Researcher: A lone phenylalanine sits in a loop at this site, which also takes in neighbouring helices. The target is a STAS domain-containing protein from Streptomyces, and the binder is a nanobody.

Target sequence: MDPVECGHSAPAAAPGPRTYRTPSGTAWVVREPSPVPGTVVLSATGEFDLHTVRCLRQALAEARHEDGGRTVLDISQVCFGDSSFLHVLVAARSADPGFVLAGPVPRQLRQLFSLSGTQRMFTIVKDRAALGFG

Starting nanobody: QVQLQESGGGLVQPGGSLRLSCAASGFTVNSNFMSWVRQAPGEGREWVSTIPPGTDTKYYADSVEGRFTIARDNVKNTLYLLMDSLKSDDTAVYYCARLAQYPGDKRKTYWGQGTQVTVSS

Co-folded model of the target and the binder:
């Protein structure tokens, strides 16, 4: 795989405080606008492993400090996730019964969830549109 | 070169026990996400158990929790599945798998050849 981060370009003009990054620039999380009150929408992009996953952990932690609402994490742009990524998702689900993953779930993550047995732990919707935003 | 070799399968009566082994070479079991997956005749693959790298946290399918134990032996670089209270529904070929672990050039799942477990009276 070419290090141009699995085909994604690092944000050249990342939105202000709503972007969570690591120094490597190979993974980031953006807080997206949400039209649904009480819902925080995050989108994760890039390769998440032991060295990069902290940006996701931070984004999820900050989302939980808001009004006790639902967090939606769009994983459609995640091109690689390992056990560190998986553990962060499991922790988020355990802490928030309303936690939702939005697809399309990339093939590598489908394999990770299936072969680890964690797919059934998550509420996974086809994409953000399936949450009834439209 | 990554290789996984399962062994320890066989014929056992209901209520019996077996220990499956998965000898690994070309990588360190403790540094990788390792799973057991089974496939019964005419069925799709069913996940059984997983142990993440560098931790003793263990995950089990509902159908086997309380009866099966996943373990690793870092000296022998071997993954085990200890199966107790076996039922006819446990009859399957059991595969050991090394899941994708890092960004880099080896981003695929590796599988063994499988070992047959048959539970019948």
């Amino acid at each position: 795989m070419d290090p141009v981060e699995c085909g994604h370009s690092a944000p050249a003009a990342a939105p202000g405080p709503r972007t969570y990054r690591t120094p490597s620039g190979t993974a980031w999380v953006v807080r997206e606008p949400s039209p649904v009150p009480g819902t925080v929408v995050l989108s994760a992009t890039g390769e998440f492993d032991l060295h990069t996953v902290r940006c996701l952990r931070q984004a999820l932690a900050e989302a939980r400090h808001e009004d006790g609402g639902r967090t939606v994490l769009d994983i459609s742009q995640v091109c690689f996730g390992d056990s560190s990524f998986l553990h962060v998702l499991v922790a988020a689900r355990s802490a928030d019964p309303g936690f939702v993953l939005a697809g399309p779930v990339p093939r590598q993550l489908r394999q990770l969830f299936s072969l680890s047995g964690t797919q059934r732990m998550f509420t996974i919707v086809k994409d953000r549109a399936a949450l009834g935003f439209g | 070169q990554v290789q996984l070799q399962e062994s320890g399968g066989g014929l056992v009566q209901p209520g019996g026990s077996l220990r499956l082994s998965c000898a690994a070479s070309g990588f360190t079991v403790n540094s990788n996400f390792m799973s057991w997956v089974r496939q019964a005749p005419g069925e799709g693959r069913e996940w059984v158990s997983t142990i993440p790298p560098g931790t003793d946290t263990k995950y089990y399918a509902d159908s086997v929790e309380g009866r099966f134990t996943i373990a690793r032996d870092n000296v022998k670089n071997t993954l085990y599945l200890l199966m107790d209270s076996l039922k006819s529904d446990d009859t399957a070929v059991y595969y050991c798998a090394r899941l994708a672990q890092y960004p880099g050039d080896k981003r695929k799942t590796y599988w063994g050849q499988g070992t047959q477990v048959t539970v019948s009276s």

Modeller: Every structure and binding effect here comes from computation, not measurement. Numbering runs sequentially along each chain, with no antibody scheme. Each round substitutes binder residues in the current lead and is judged against it. The starting nanobody has no reliable placement on the target.

Researcher: What does aspartate in place of Ser35, in CDR1, do?

Modeller: It is predicted to be harmful. Neither version docks convincingly, so contacts cannot explain why. Ser35 stays.

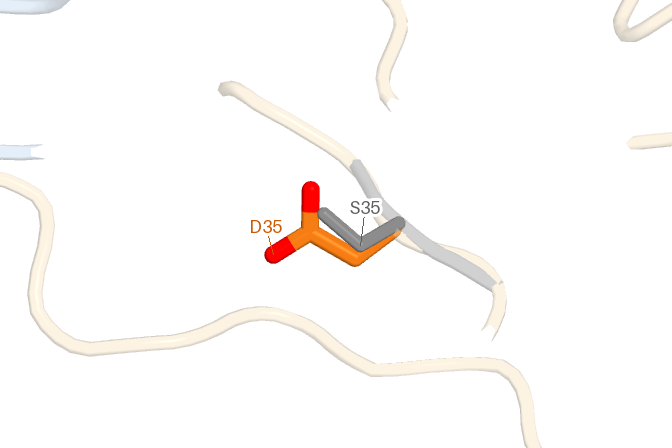
Aspartate in place of Ser35, old side chain gray and new orange, with no target residue (blue in other close-ups) near enough to draw. The close-ups each come from a single predicted structure, whose polar contacts are dashed; the text goes by what most predictions agree on, which may be fewer bonds.

Researcher: And aspartate in place of Pro103, in CDR3?

Modeller: That is predicted to be very helpful, and it becomes the current lead. The nanobody now has a credible placement, yet Asp103 makes no consistent contact with the target. The effect may be indirect, perhaps because removing proline's ring frees the loop to adopt another shape.

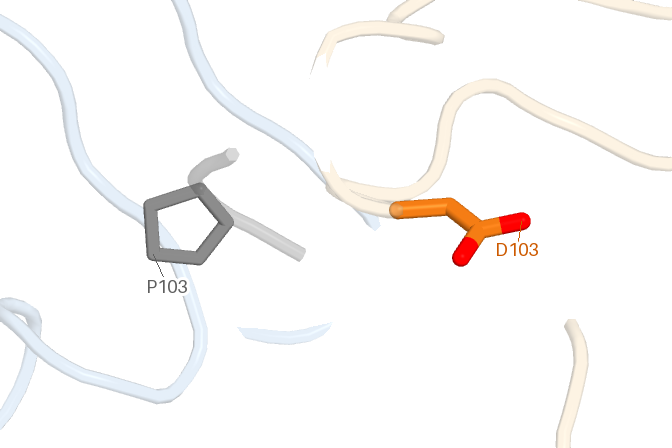
Aspartate in place of Pro103, with no target residue near enough to draw.

Researcher: What about arginine in place of the adjacent Tyr102?

Modeller: The substitution is predicted to be helpful. Tyrosine lies against the target's Asp49 and His51. Arginine forms salt bridges with target Glu47 and Asp49, rests against Phe80, and keeps the backbone hydrogen bond to Asp82. A positive charge seems to suit these acidic loops, and Arg102 joins Asp103 in the current lead.

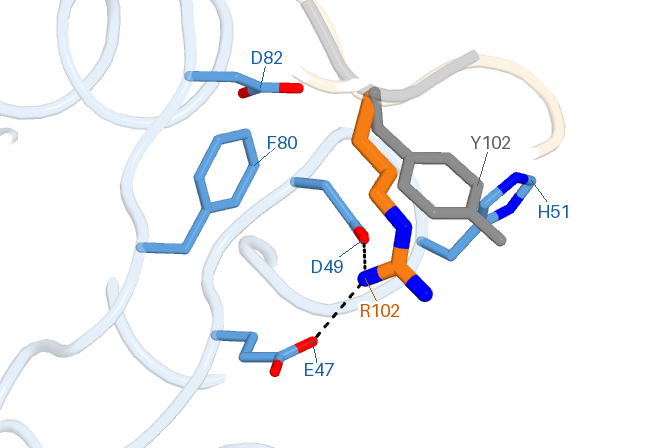
Arginine in place of Tyr102, with target Glu47, Asp49, His51, Phe80 and Asp82.

Researcher: How does isoleucine in place of Leu99, also in CDR3, fare?

Modeller: It is predicted to be very harmful. Leucine nestles against target Leu112, Leu115 and Ser116, whereas isoleucine loses Leu112. Branching nearer the backbone probably fits this helical surface less well, despite new hydrogen bonds from the binder's Trp47 and Gln101.

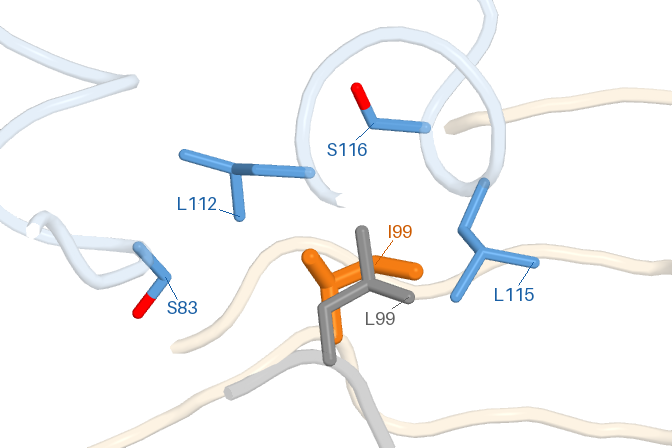
Isoleucine in place of Leu99, with target Ser83, Leu112, Leu115 and Ser116.

Researcher: Suppose CDR1 has tyrosine in place of Phe33, and CDR3 has tryptophan in place of Thr109?

Modeller: Together they are predicted to be harmful. Tyr33 gains a hydrogen bond to target His87 but leaves Ser83. Trp109 touches target Leu112 as well as Leu115, while the binder's Leu99 trades Leu115 for Ser83. The bulky tryptophan may displace Leu99, but neither substitution can be blamed alone.

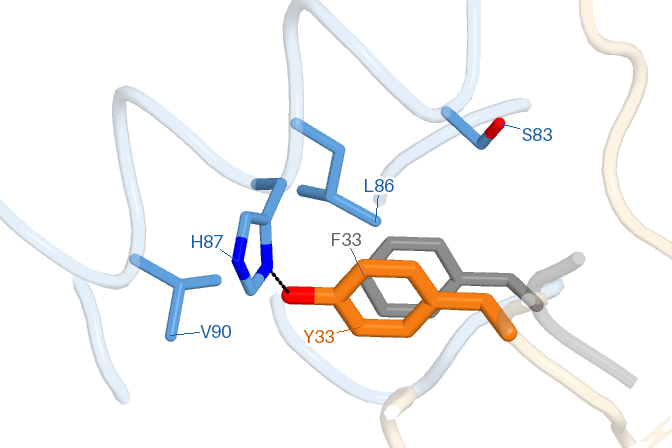
Tyrosine in place of Phe33, with target Ser83, Leu86, His87 and Val90.

Researcher: What happens with glycine in place of Ala100, in CDR3?

Modeller: This round is predicted to be very harmful. The backbone hydrogen bonds to target Ser83 survive, but contacts shift elsewhere. The binder's Arg107 loses its salt bridge to Glu47, its Thr50 stops packing against Ser116, and its Phe33 trades Ser83 for Val90. Those changes may outweigh the contacts its Trp47 gains.

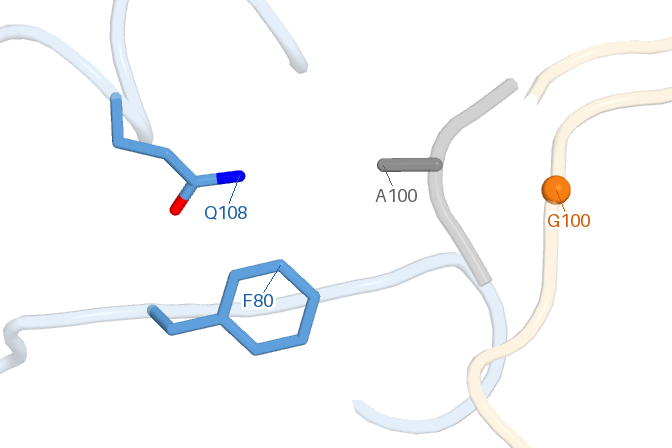
Glycine in place of Ala100, with target Phe80 and Gln108.

Researcher: And alanine in place of Phe33?

Modeller: Removing the ring is predicted to be very harmful. Phenylalanine covers target Ser83, Leu86 and His87, a stretch a methyl group presumably cannot span, and the nanobody loses its defined placement.

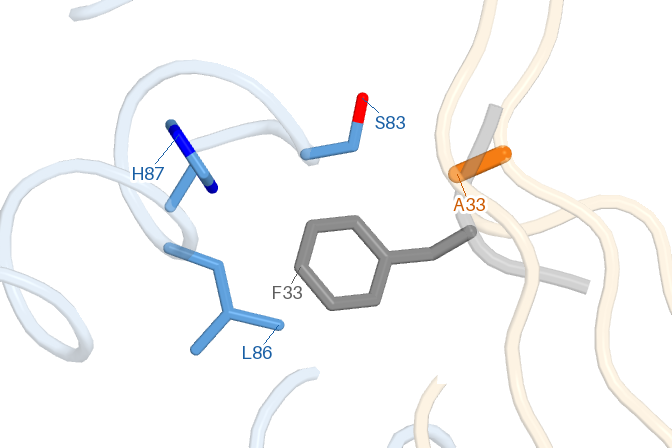
Alanine in place of Phe33, with target Ser83, Leu86 and His87.

Researcher: What about isoleucine in place of Phe33?

Modeller: That too is predicted to be very harmful, with no dependable docking. Hydrophobicity alone apparently cannot replace the ring against target Leu86 and His87.

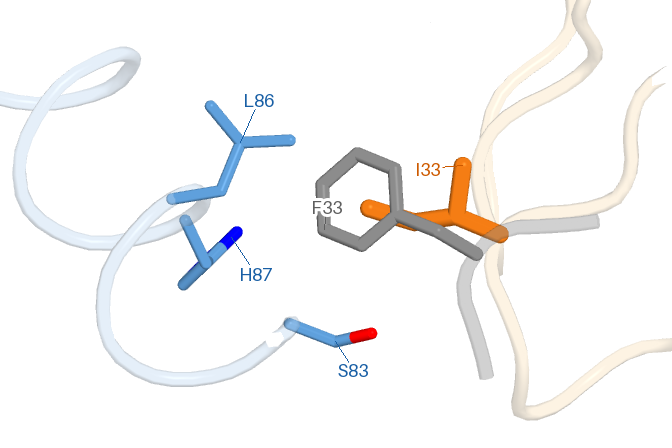
Isoleucine in place of Phe33, with target Ser83, Leu86 and His87.

Researcher: And valine in place of Phe33?

Modeller: Again the change is predicted to be very harmful, and the placement becomes uncertain. Taken together, these aliphatic replacements suggest that this patch prefers a broad, flat aromatic face.

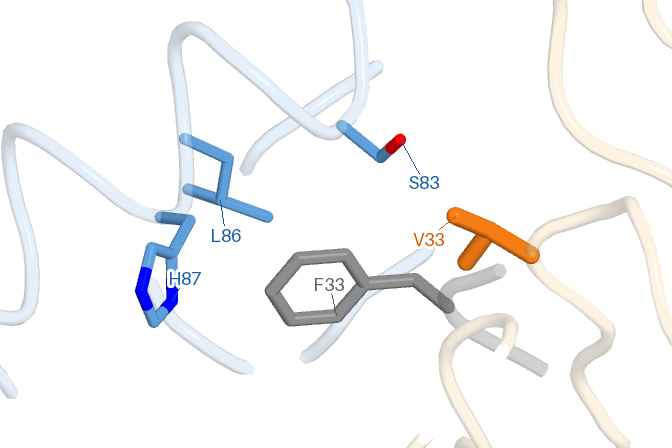
Valine in place of Phe33, with target Ser83, Leu86 and His87.

Researcher: In CDR2, what does valine in place of Thr50 do?

Modeller: It is predicted to be very harmful. Valine has a similar shape and still touches target Ser116, but lacks the hydroxyl to hydrogen-bond with its backbone. The binder's Trp47 picks up a bond to that backbone, while its Ala100 loses one to Ser83. Threonine's hydroxyl therefore seems important.

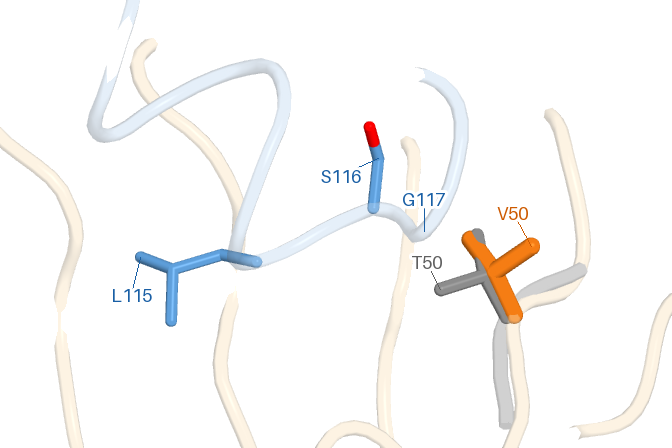
Valine in place of Thr50, with target Leu115, Ser116 and Gly117.

Researcher: How about asparagine in place of Arg107, in CDR3?

Modeller: A very harmful effect is predicted. Contact with target Phe80 remains, but the shorter, neutral side chain loses the salt bridge to Glu47. Either reach or charge could be what matters.

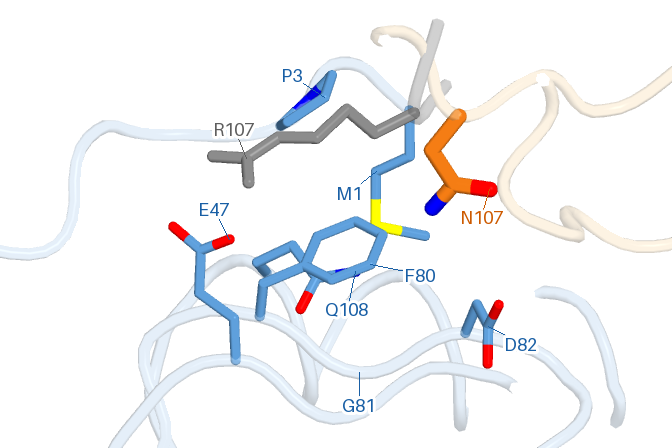
Asparagine in place of Arg107, with target residues including Glu47, Phe80, Asp82 and Gln108.

Researcher: What if tyrosine in place of Phe33 comes with proline in place of Tyr59, in CDR2?

Modeller: The pair is predicted to be very harmful. Tyr33 again hydrogen-bonds to target His87. Tyr59 leans on target Thr118 and Met121, whereas proline only grazes Ser116. That lost packing is a plausible cost, though the proline is never assessed alone.

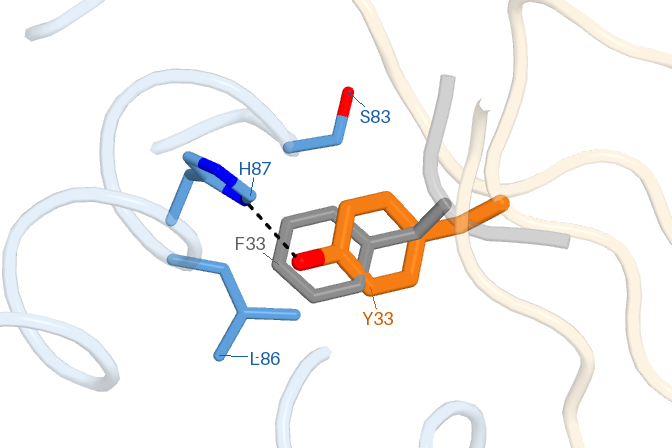
Tyrosine in place of Phe33, with target Ser83, Leu86 and His87.

Researcher: And glycine in place of Ala100 with aspartate in place of Gln101, both in CDR3?

Modeller: This combination is predicted to be helpful, and both enter the current lead. Gln101 merely brushes target Asp82 and Ser83, while Asp101 hydrogen-bonds to Ser83, despite lying near the like-charged Asp82. Gly100 keeps its backbone bonds. The binder's Phe33, Trp47 and Thr50 gain packing against Val90, Arg120 and Met121 respectively, although Phe33 leaves Ser83 and Arg107 loses its salt bridge. Since glycine alone is predicted to be very harmful, Asp101 makes the difference in this background, perhaps by anchoring a more flexible loop.

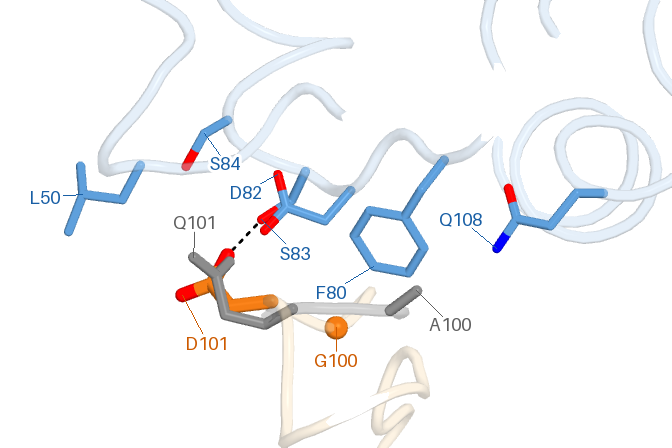
Glycine in place of Ala100 and aspartate in place of Gln101, with target residues including Phe80, Asp82, Ser83 and Ser84.

Researcher: What about proline in place of Asp101 with tyrosine in place of Arg102?

Modeller: They are predicted to be very harmful, leaving no trustworthy placement. The side chains that bond to target Ser83 and pair with Glu47 and Asp49 disappear together, so this round cannot separate their effects.

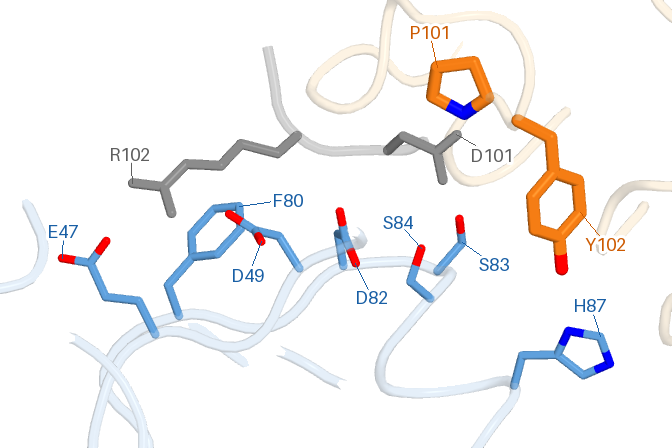
Proline in place of Asp101 and tyrosine in place of Arg102, overlaid on the earlier pose, with target residues including Glu47, Asp49 and Ser83.

Researcher: What does histidine in place of Thr50 do?

Modeller: Histidine is predicted to be very harmful. The nanobody shifts, and this position leaves target Ser116 and Met121 to hydrogen-bond with His87 and touch Val90. The binder's Phe33 loses Leu86 and Val90, and its Ser35 loses a hydrogen bond to the Leu115 backbone. The ring is probably too large for threonine's niche.

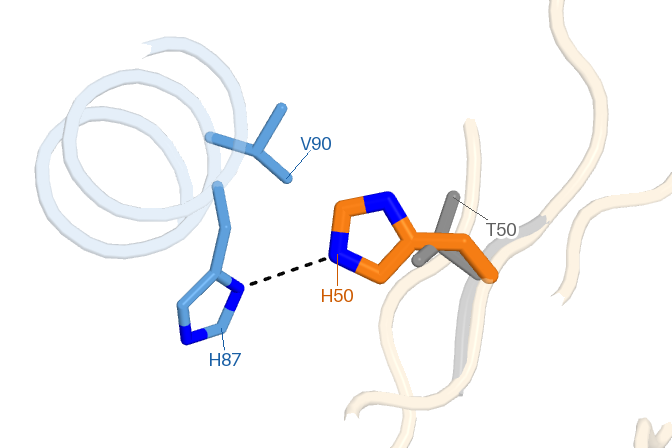
Histidine in place of Thr50, the old binder overlaid on the new pose, with target His87 and Val90.

Researcher: And tyrosine in place of Arg102 by itself?

Modeller: The reversal is predicted to be very harmful. No clear docking remains, which supports the inference that the salt bridges to target Glu47 and Asp49 help hold CDR3 in position.

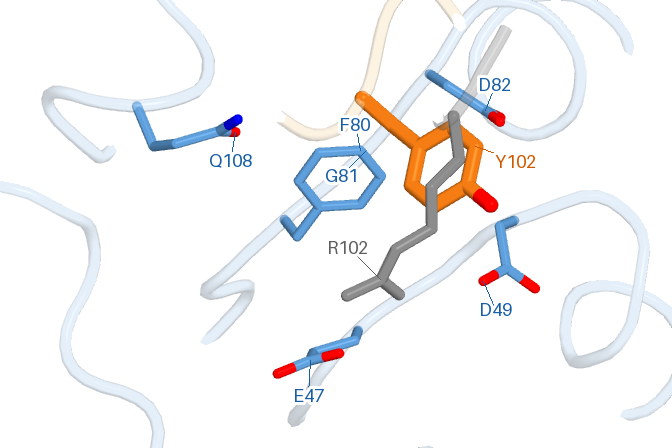
Tyrosine in place of Arg102, overlaid on the earlier pose, with target residues including Glu47, Asp49, Phe80 and Asp82.

Researcher: How does glutamine in place of Pro53, in CDR2, fare?

Modeller: It is predicted to be very harmful. Proline rests against target His87, and with glutamine the nanobody has no settled position. The rigid ring may both supply that contact and shape CDR2.

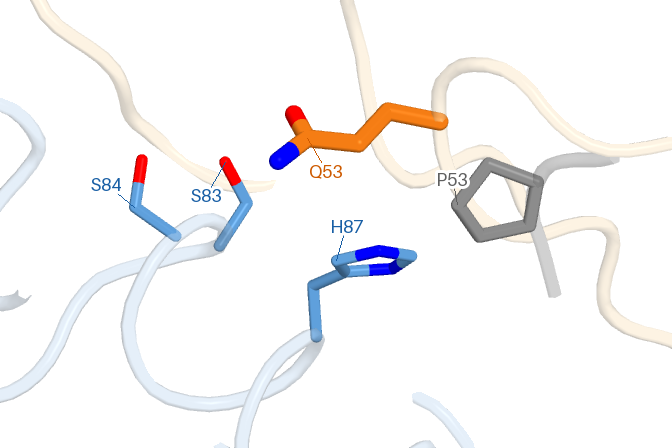
Glutamine in place of Pro53, with target Ser83, Ser84 and His87.

Researcher: Which design comes out best overall?

Modeller: The one carrying Gly100, Asp101, Arg102 and Asp103. It is predicted to be far better than the start, with a confidently modelled interface.

Its sequence: QVQLQESGGGLVQPGGSLRLSCAASGFTVNSNFMSWVRQAPGEGREWVSTIPPGTDTKYYADSVEGRFTIARDNVKNTLYLLMDSLKSDDTAVYYCARLGDRDGDKRKTYWGQGTQVTVSS

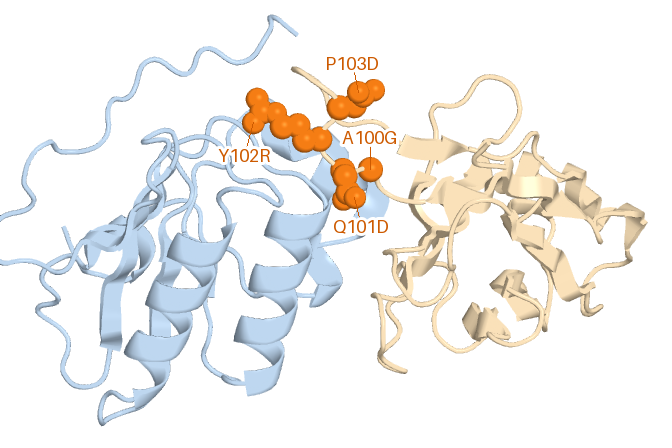
The final complex, target pale blue and binder pale orange, with side chains that differ from the start as orange spheres.

Researcher: So what does this target want from a binder?

Modeller: At the target's loops, the predictions favor long, positive side chains: binder Arg102 pairing with Glu47 and Asp49, and binder Arg107 lying against Phe80 while hydrogen-bonding to Gly81 and Gln108. In the same CDR3, they favor Gly100 and Asp101 together at target Ser83, and aspartate over proline at 103.

Along the helices, they favor close packing: the binder's aromatic Phe33 against Leu86, His87 and Val90, its Pro53 against His87, and its Leu99 against Leu115 and Ser116. Small hydroxyl side chains at binder positions 35 and 50 bond to the target's backbone. The binder's Trp47, Tyr59, Asp62 and Glu65 surround target Arg120, though no round isolates their contributions.

The predictions argue against aliphatic replacements at 33, aspartate at 35, added bulk or a missing hydroxyl at 50, glutamine at 53, isoleucine at 99, glycine at 100 without Asp101, and giving up either Arg102 or Arg107.